# A minibinder meets the terminal phenylalanine of a PemK/MazF toxin

A phenylalanine, with its broad, nonpolar ring, ends the chain of the target, a type II toxin-antitoxin system PemK/MazF family toxin from Chloroflexota.

Target sequence: MVSLVARHSGAERLTMVGDIVILPFPYADSADAKPRPTVLLADVGNGRYADWIVCPVTTSKIPHLRAIPISPADLLAGSLDPDSKVRPDRLATLAESRFGNTVARLTDAKLAEILAAVRSQF

Starting minibinder, 77 residues: QDAKKAIIRIYEEDAKNAKKVAEESGQSKNIVEGAKYYLEIDSPKEDMPKPMYMFIKGEDAKKKAEKTKEFIEDLQQ

The two are predicted to dock like this:
Amino acid sequence: MVSLVARHSGAERLTMVGDIVILPFPYADSADAKPRPTVLLADVGNGRYADWIVCPVTTSKIPHLRAIPISPADLLAGSLDPDSKVRPDRLATLAESRFGNTVARLTDAKLAEILAAVRSQF
Amino acid sequence: QDAKKAIIRIYEEDAKNAKKVAEESGQSKNIVEGAKYYLEIDSPKEDMPKPMYMFIKGEDAKKKAEKTKEFIEDLQQ
Repeated sequence: MVSLVARHSGAERLTMVGDIVILPFPYADSADAKPRPTVLLADVGNGRYADWIVCPVTTSKIPHLRAIPISPADLLAGSLDPDSKVRPDRLATLAESRFGNTVARLTDAKLAEILAAVRSQF
Repeated sequence: QDAKKAIIRIYEEDAKNAKKVAEESGQSKNIVEGAKYYLEIDSPKEDMPKPMYMFIKGEDAKKKAEKTKEFIEDLQQ
């Protein structure tokens, strides 16, 4: 029995809840997929980087009641388009193998706000 | 209060009716081609499309669906 620490100091360099990663949303296995920033909400895989519950980030100016704006103060790291909004109503389950680069990471407070919005749908 | 929490059902196979309902309720972006598992989420909340659908694809789709259900249930505490 040797290693008790499997991500203690290196965890921030891997995918984590609250990271915003580029991926083809929604779940497109086809050529119509367009990469967009996407918030990681929960690891639902089996520990093999399988799958995450996610919701997308949009810059659409079309009003939507459930869209949550993201400002620079909401980010621990990285940056987003200043018109960025999360759509917590567009939940999806995506394989980690489809992830592109991590472009931002949310503060705990903003992540909690997004999760509360997700909860409010159920 | 028997309407406090969402009821989440996991289905396998033949999702054509669920896909049709999802499209008619504005949930077409939730649809995953080739998915054989889906969650039907029947929430007591009145301001959301009902039922909500999540379609899941892949060899581990049953486990993914079960974990997704657990995630949603944990949100409700």

Binder residues A6, I41, S43, K45, M52 and I72 gather around that phenylalanine, F122. The binder's second helix lays F71 against target L41, A42, I53 and L115, and L75 against target V118 and R119. All structures and binding outcomes here come from computation, not experiment. Each step changes the parent sequence, meaning the best design so far.

## Step 1: M52S, F71Q, D74L, L75I

Adding M52S, F71Q, D74L and L75I to the binder should make binding much weaker. No reliable complex emerges. Polar side chains replace M52, beside target F122, and F71, on the hydrophobic patch around target I53. Lost nonpolar packing is a plausible cause, though no change is tested alone.

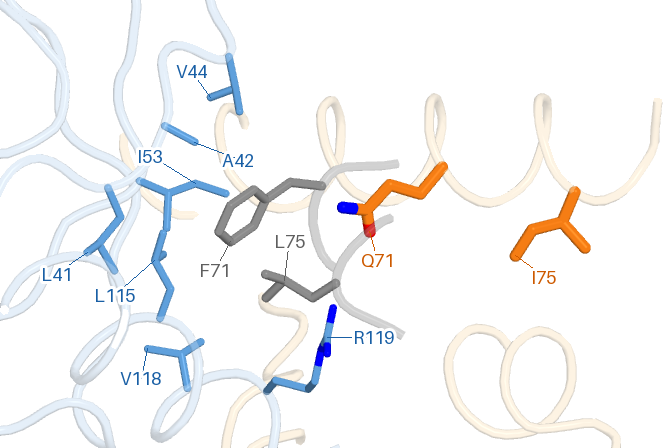
F71Q and L75I overlaid on the parent's pose near target I53, L115 and V118, with old side chains gray, new ones orange and target residues blue. Throughout, dashed lines are the polar contacts of just the one model drawn; some don't hold up in repeat predictions, and the text doesn't count them.

## Step 2: K29N, K45R, K64E, F71K

The bottom line on K29N, K45R, K64E and F71K is far poorer predicted binding. The variant's position is uncertain. In the parent's arrangement, K71 would bring charge onto a hydrophobic patch, and E64 would turn a salt bridge with target D51 into likely repulsion.

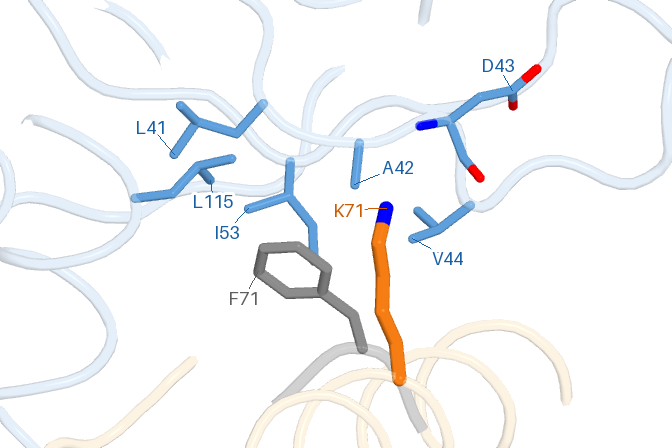
F71K overlaid on the parent's pose near target L41, I53 and L115.

## Step 3: M54K, L75V

There is reason to expect that M54K and L75V make binding weaker. In the parent, M54 rests on target L91, and L75 on target V118 and R119. The new contacts are unresolved, but lysine probably suits a leucine neighbor poorly, and valine may be too short.

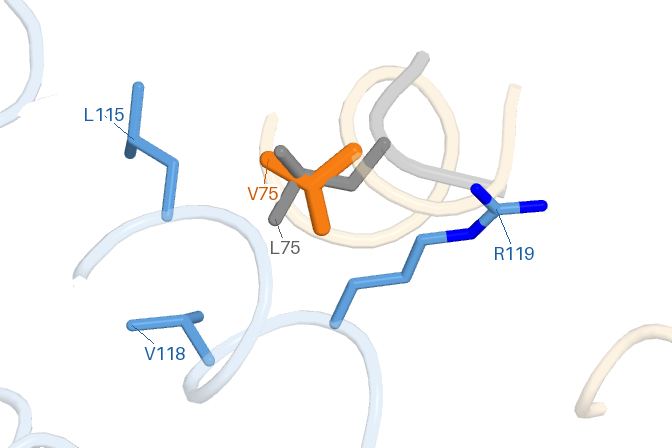
L75V with target L115, V118 and R119.

## Step 4: E59H, K63H, K64I

Adding E59H, K63H and K64I should make binding much tighter. Positions 59 and 63 previously lack steady partners. Now H59 meets target Y49, while H63 lies against target N46 and hydrogen-bonds to the backbone of target G45. I64 gives up lysine's salt bridge but still touches target D51 and adds target T93.

Elsewhere, binder S28 reaches target A28, K29 leaves the like-charged target R90, and K67 loses its hydrogen bond to target G45. The broader fit seems to outweigh the lost polar bonds. This variant becomes the parent sequence.

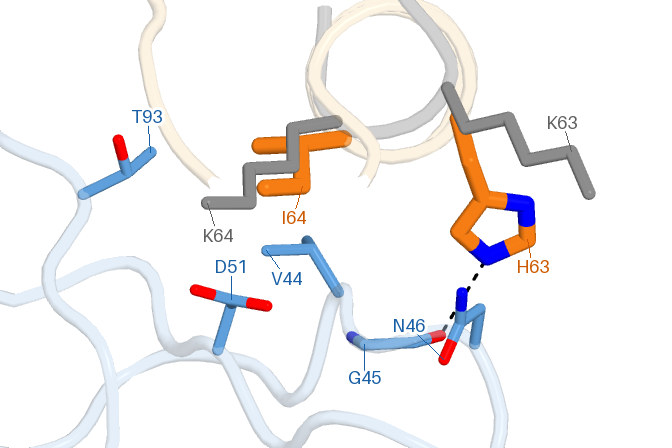
K64I and K63H with target G45, N46, D51 and T93.

## Step 5: S28Y, I41A

For S28Y and I41A, the bottom line is much poorer predicted binding. No dependable arrangement is found. Tyrosine may be too bulky where serine hydrogen-bonds to the backbone of target A28, and alanine removes much of a side chain that lies against target F122.

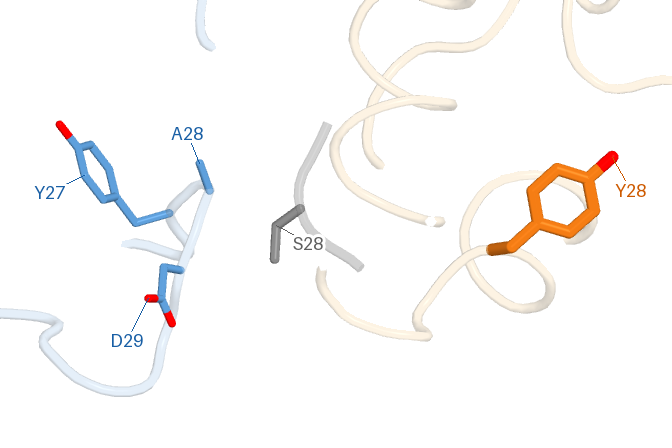
S28Y overlaid on the parent's pose near target Y27, A28 and D29.

## Step 6: Q27L, S28P, I31G, K45R

There is reason to expect stronger binding from Q27L, S28P, I31G and K45R. L27, at a formerly unengaged position, and P28, which relinquishes serine's bond to target A28, offer nonpolar surfaces to target Y27. G31 exchanges packing against target P26 for a hydrogen bond between backbones, perhaps because glycine allows a closer approach.

R45 keeps contact with target F122 and bonds to the backbone of target S120, despite the like charge of target R66 nearby. All four changes carry forward.

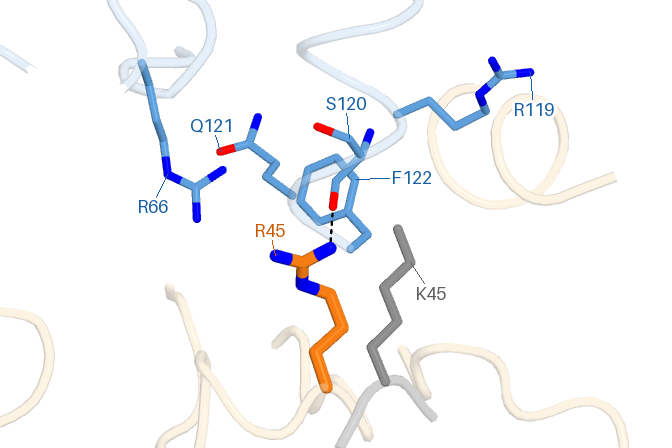
K45R with target R66, S120 and F122.

## Step 7: I64Y, Q76M

Introducing I64Y and Q76M should weaken binding greatly. M76 engages target F122, which glutamine only grazes. However, Y64 trades target V44 and T93 for G45, and binder F71 loses target L115. The large tyrosine may displace the helix that carries them.

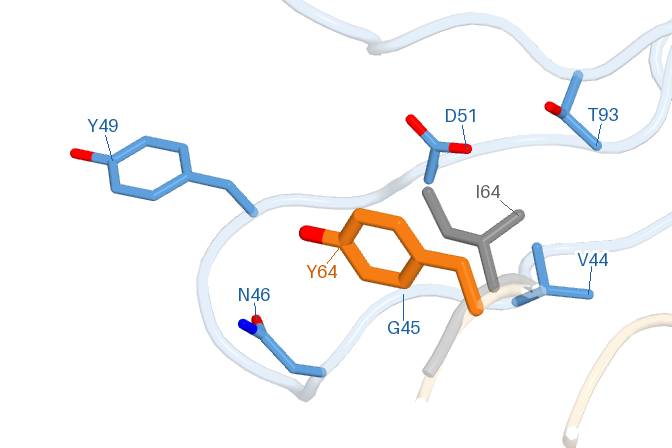
I64Y with target V44, G45, D51 and T93.

## Step 8: E13L, L39I

The bottom line on E13L and L39I is improved predicted binding. Neither position touches the target steadily, before or after, although binder M48 and L75 both gain contact with target F122. The effect is presumably indirect, and the contacts do not reveal its origin. Both changes join the parent sequence.

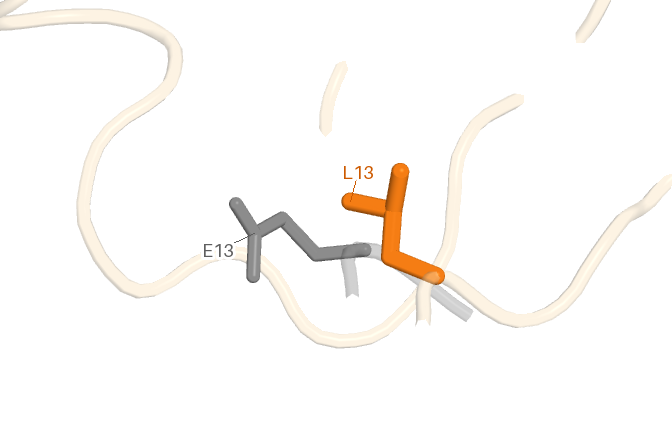
E13L, with no target residue close enough to draw.

## Step 9: L27F, R45K, I72Y, L75F

There is reason to expect that L27F, R45K, I72Y and L75F make binding far weaker. The binder cannot be placed reliably. I72 and L75 already adjoin target F122, so larger rings may crowd it. The arginine that bonds to target S120 also goes, as does the leucine against target Y27.

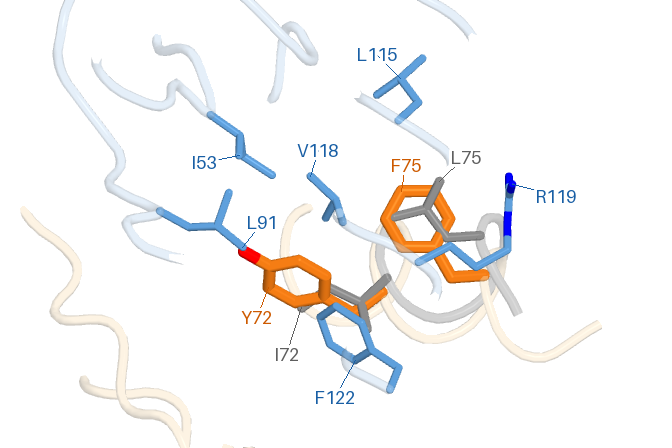
L75F and I72Y with target L115, V118, R119 and F122.

## Step 10: F55M, D60S, H63R, L75D

Adding F55M, D60S, H63R and L75D should make binding much weaker. Without a trustworthy complex, the clearest suspect is D75, which would bury a charge among target L115, V118 and F122. The parent's hydrogen bonds from D60 to target N46 and from H63 to target G45 are also at risk.

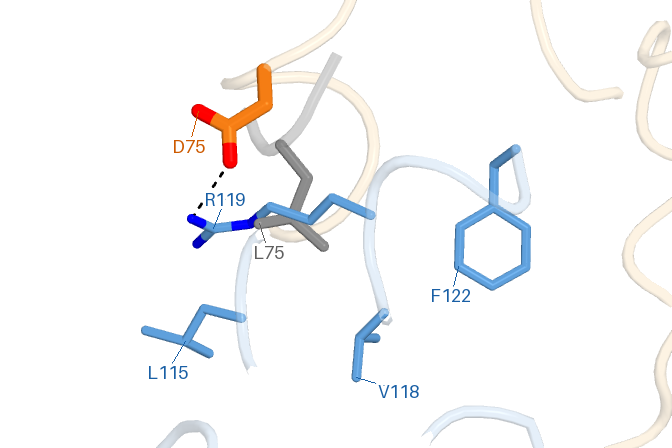
L75D with target L115, V118, R119 and F122.

## Step 11: I56L, D60L, I64M

The verdict on I56L, D60L and I64M is far poorer predicted binding. L56 settles against target T93, while M64 leaves it for target V44. L60 touches target N46 and Y49 but cannot reproduce aspartate's hydrogen bond. Binder H59 loses target Y49, M48 loses target F122, and N30 loses its bond to target P26. The new packing apparently fails to repay these losses.

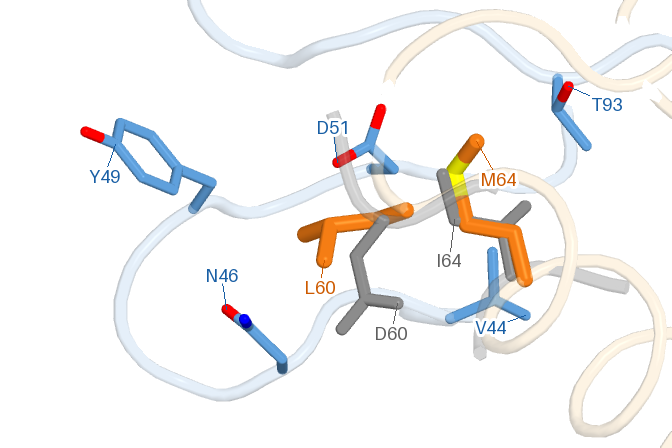
I64M and D60L with target V44, N46, Y49, D51 and T93.

## Step 12: N30V, M48V, L75E

There is reason to expect much weaker binding from N30V, M48V and L75E. Lacking asparagine's amide, V30 forfeits the hydrogen bond to target P26, and it also leaves target Y27. The shorter V48 touches target R66 instead of F122. E75 abandons leucine's hydrophobic partners and merely brushes target R119.

Binder F71 also loses target L115, while binder P49 and M52 pick up target D89, suggesting a shifted interface.

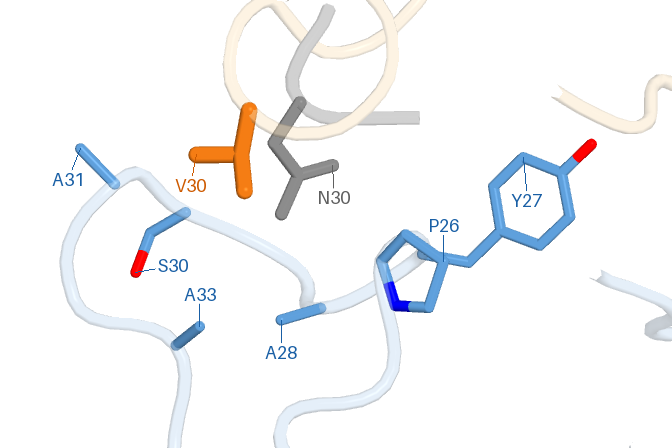
N30V with target P26, Y27 and A28.

## Step 13: L27I, F55L, D60L, F71N

Putting L27I, F55L, D60L and F71N into the binder should loosen binding greatly. The bound geometry is unclear. Small, polar asparagine probably cannot replace the ring that covers target A42, I53 and L115, and L60 again removes the group that bonds to target N46.

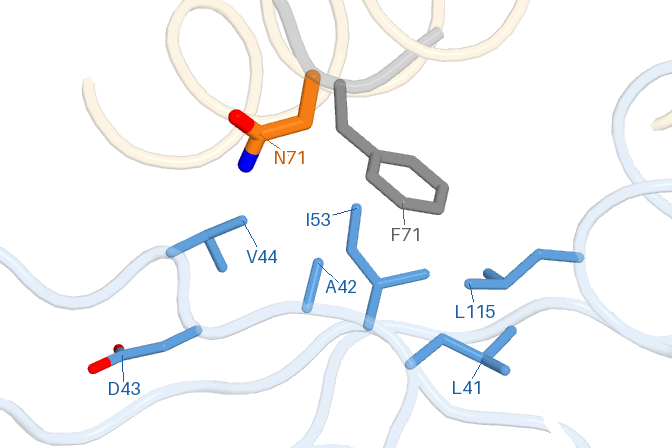
F71N with target A42, I53 and L115.

## Step 14: I41K, S43A, H63K, I64K

The bottom line on I41K, S43A, H63K and I64K is much poorer predicted binding. No convincing complex appears. K41 would place charge beside target F122, and A43 lacks the hydroxyl that bonds to that residue's backbone. The other lysines reverse part of step 4, probably sacrificing its contacts with target G45 and T93.

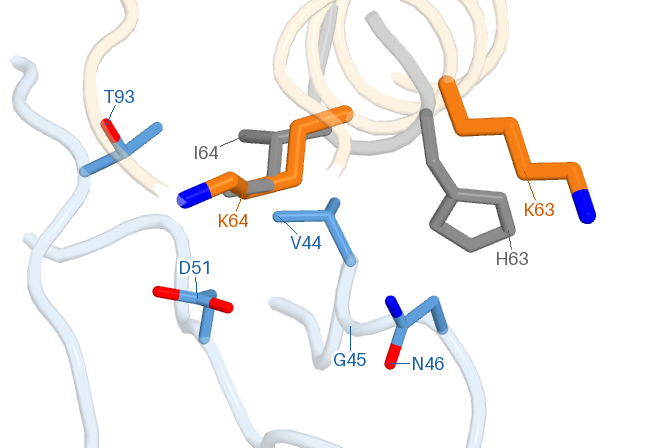
I64K and H63K with target G45, N46, D51 and T93.

## Step 15: M54D, I56L, I64V

There is reason to expect that M54D, I56L and I64V weaken binding sharply. The new contacts cannot be assigned. Aspartate is likely a poor substitute for methionine against the nonpolar target L91 and A92, and valine offers less surface than isoleucine to target D51 and T93.

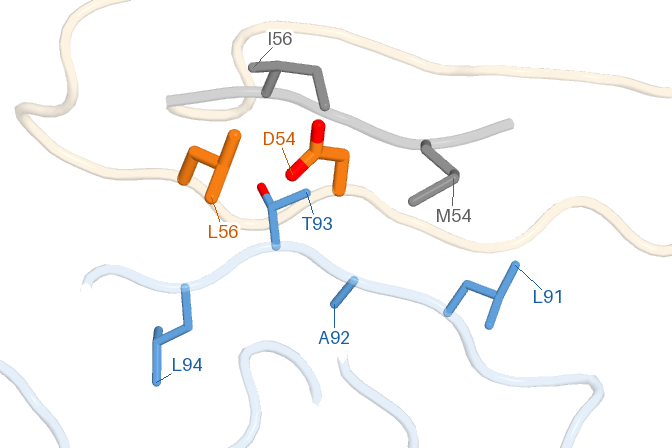
M54D and I56L overlaid on the parent's pose near target L91, A92 and T93.

## Step 16: S43M, H63L

Adding S43M and H63L should make binding far weaker. M43 still touches target F122, and L63 target N46, but the hydrogen bonds to the target backbone at F122 and G45 disappear. Binder K67 regains its bond to target G45, yet M48 and L75 lose target F122, and F71 loses target L115. The replaced polar side chains may help align the surrounding packing.

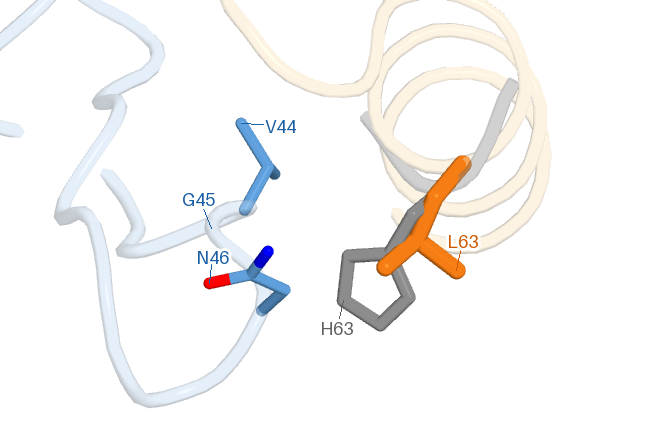
H63L with target V44, G45 and N46.

## The resulting design

The best design is the parent sequence established in step 8, predicted to bind far better than the start. It carries E13L, Q27L, S28P, I31G, L39I, K45R, E59H, K63H and K64I.

Final sequence: QDAKKAIIRIYELDAKNAKKVAEESGLPKNGVEGAKYYIEIDSPREDMPKPMYMFIKGHDAKHIAEKTKEFIEDLQQ

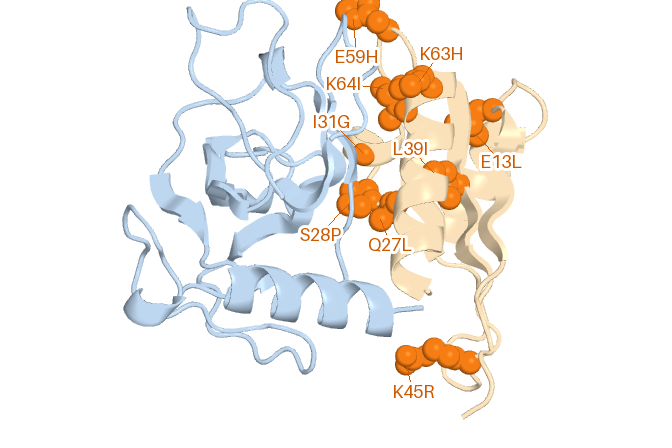
The final complex, with the target pale blue, the binder pale orange and side chains that differ from the start as orange spheres.

## What this target wants

Because the changes come in groups, preferences at single positions are inferences. The predictions favor a nonpolar enclosure for target F122, built from binder I41, M48, M52, I72 and L75, with S43 and R45 hydrogen-bonding to the target backbone at its rim. Alongside it, they favor phenylalanine at binder position 71 over target I53 and L115, and methionine at 54 against target L91.

At the edges, they favor binder L27 and P28 against target Y27, with N30 and G31 bonding to target P26. The target loop from G45 to Y49 is best matched by the polar binder residues H59, D60 and H63, with the compact I64 reaching target T93.

The predictions argue against polar or charged replacements at binder positions 54, 71 and 75, a small or charged residue at 41, aromatic bulk at 64, 72 and 75, and purely nonpolar side chains where 30, 43, 60 and 63 supply hydrogen bonds.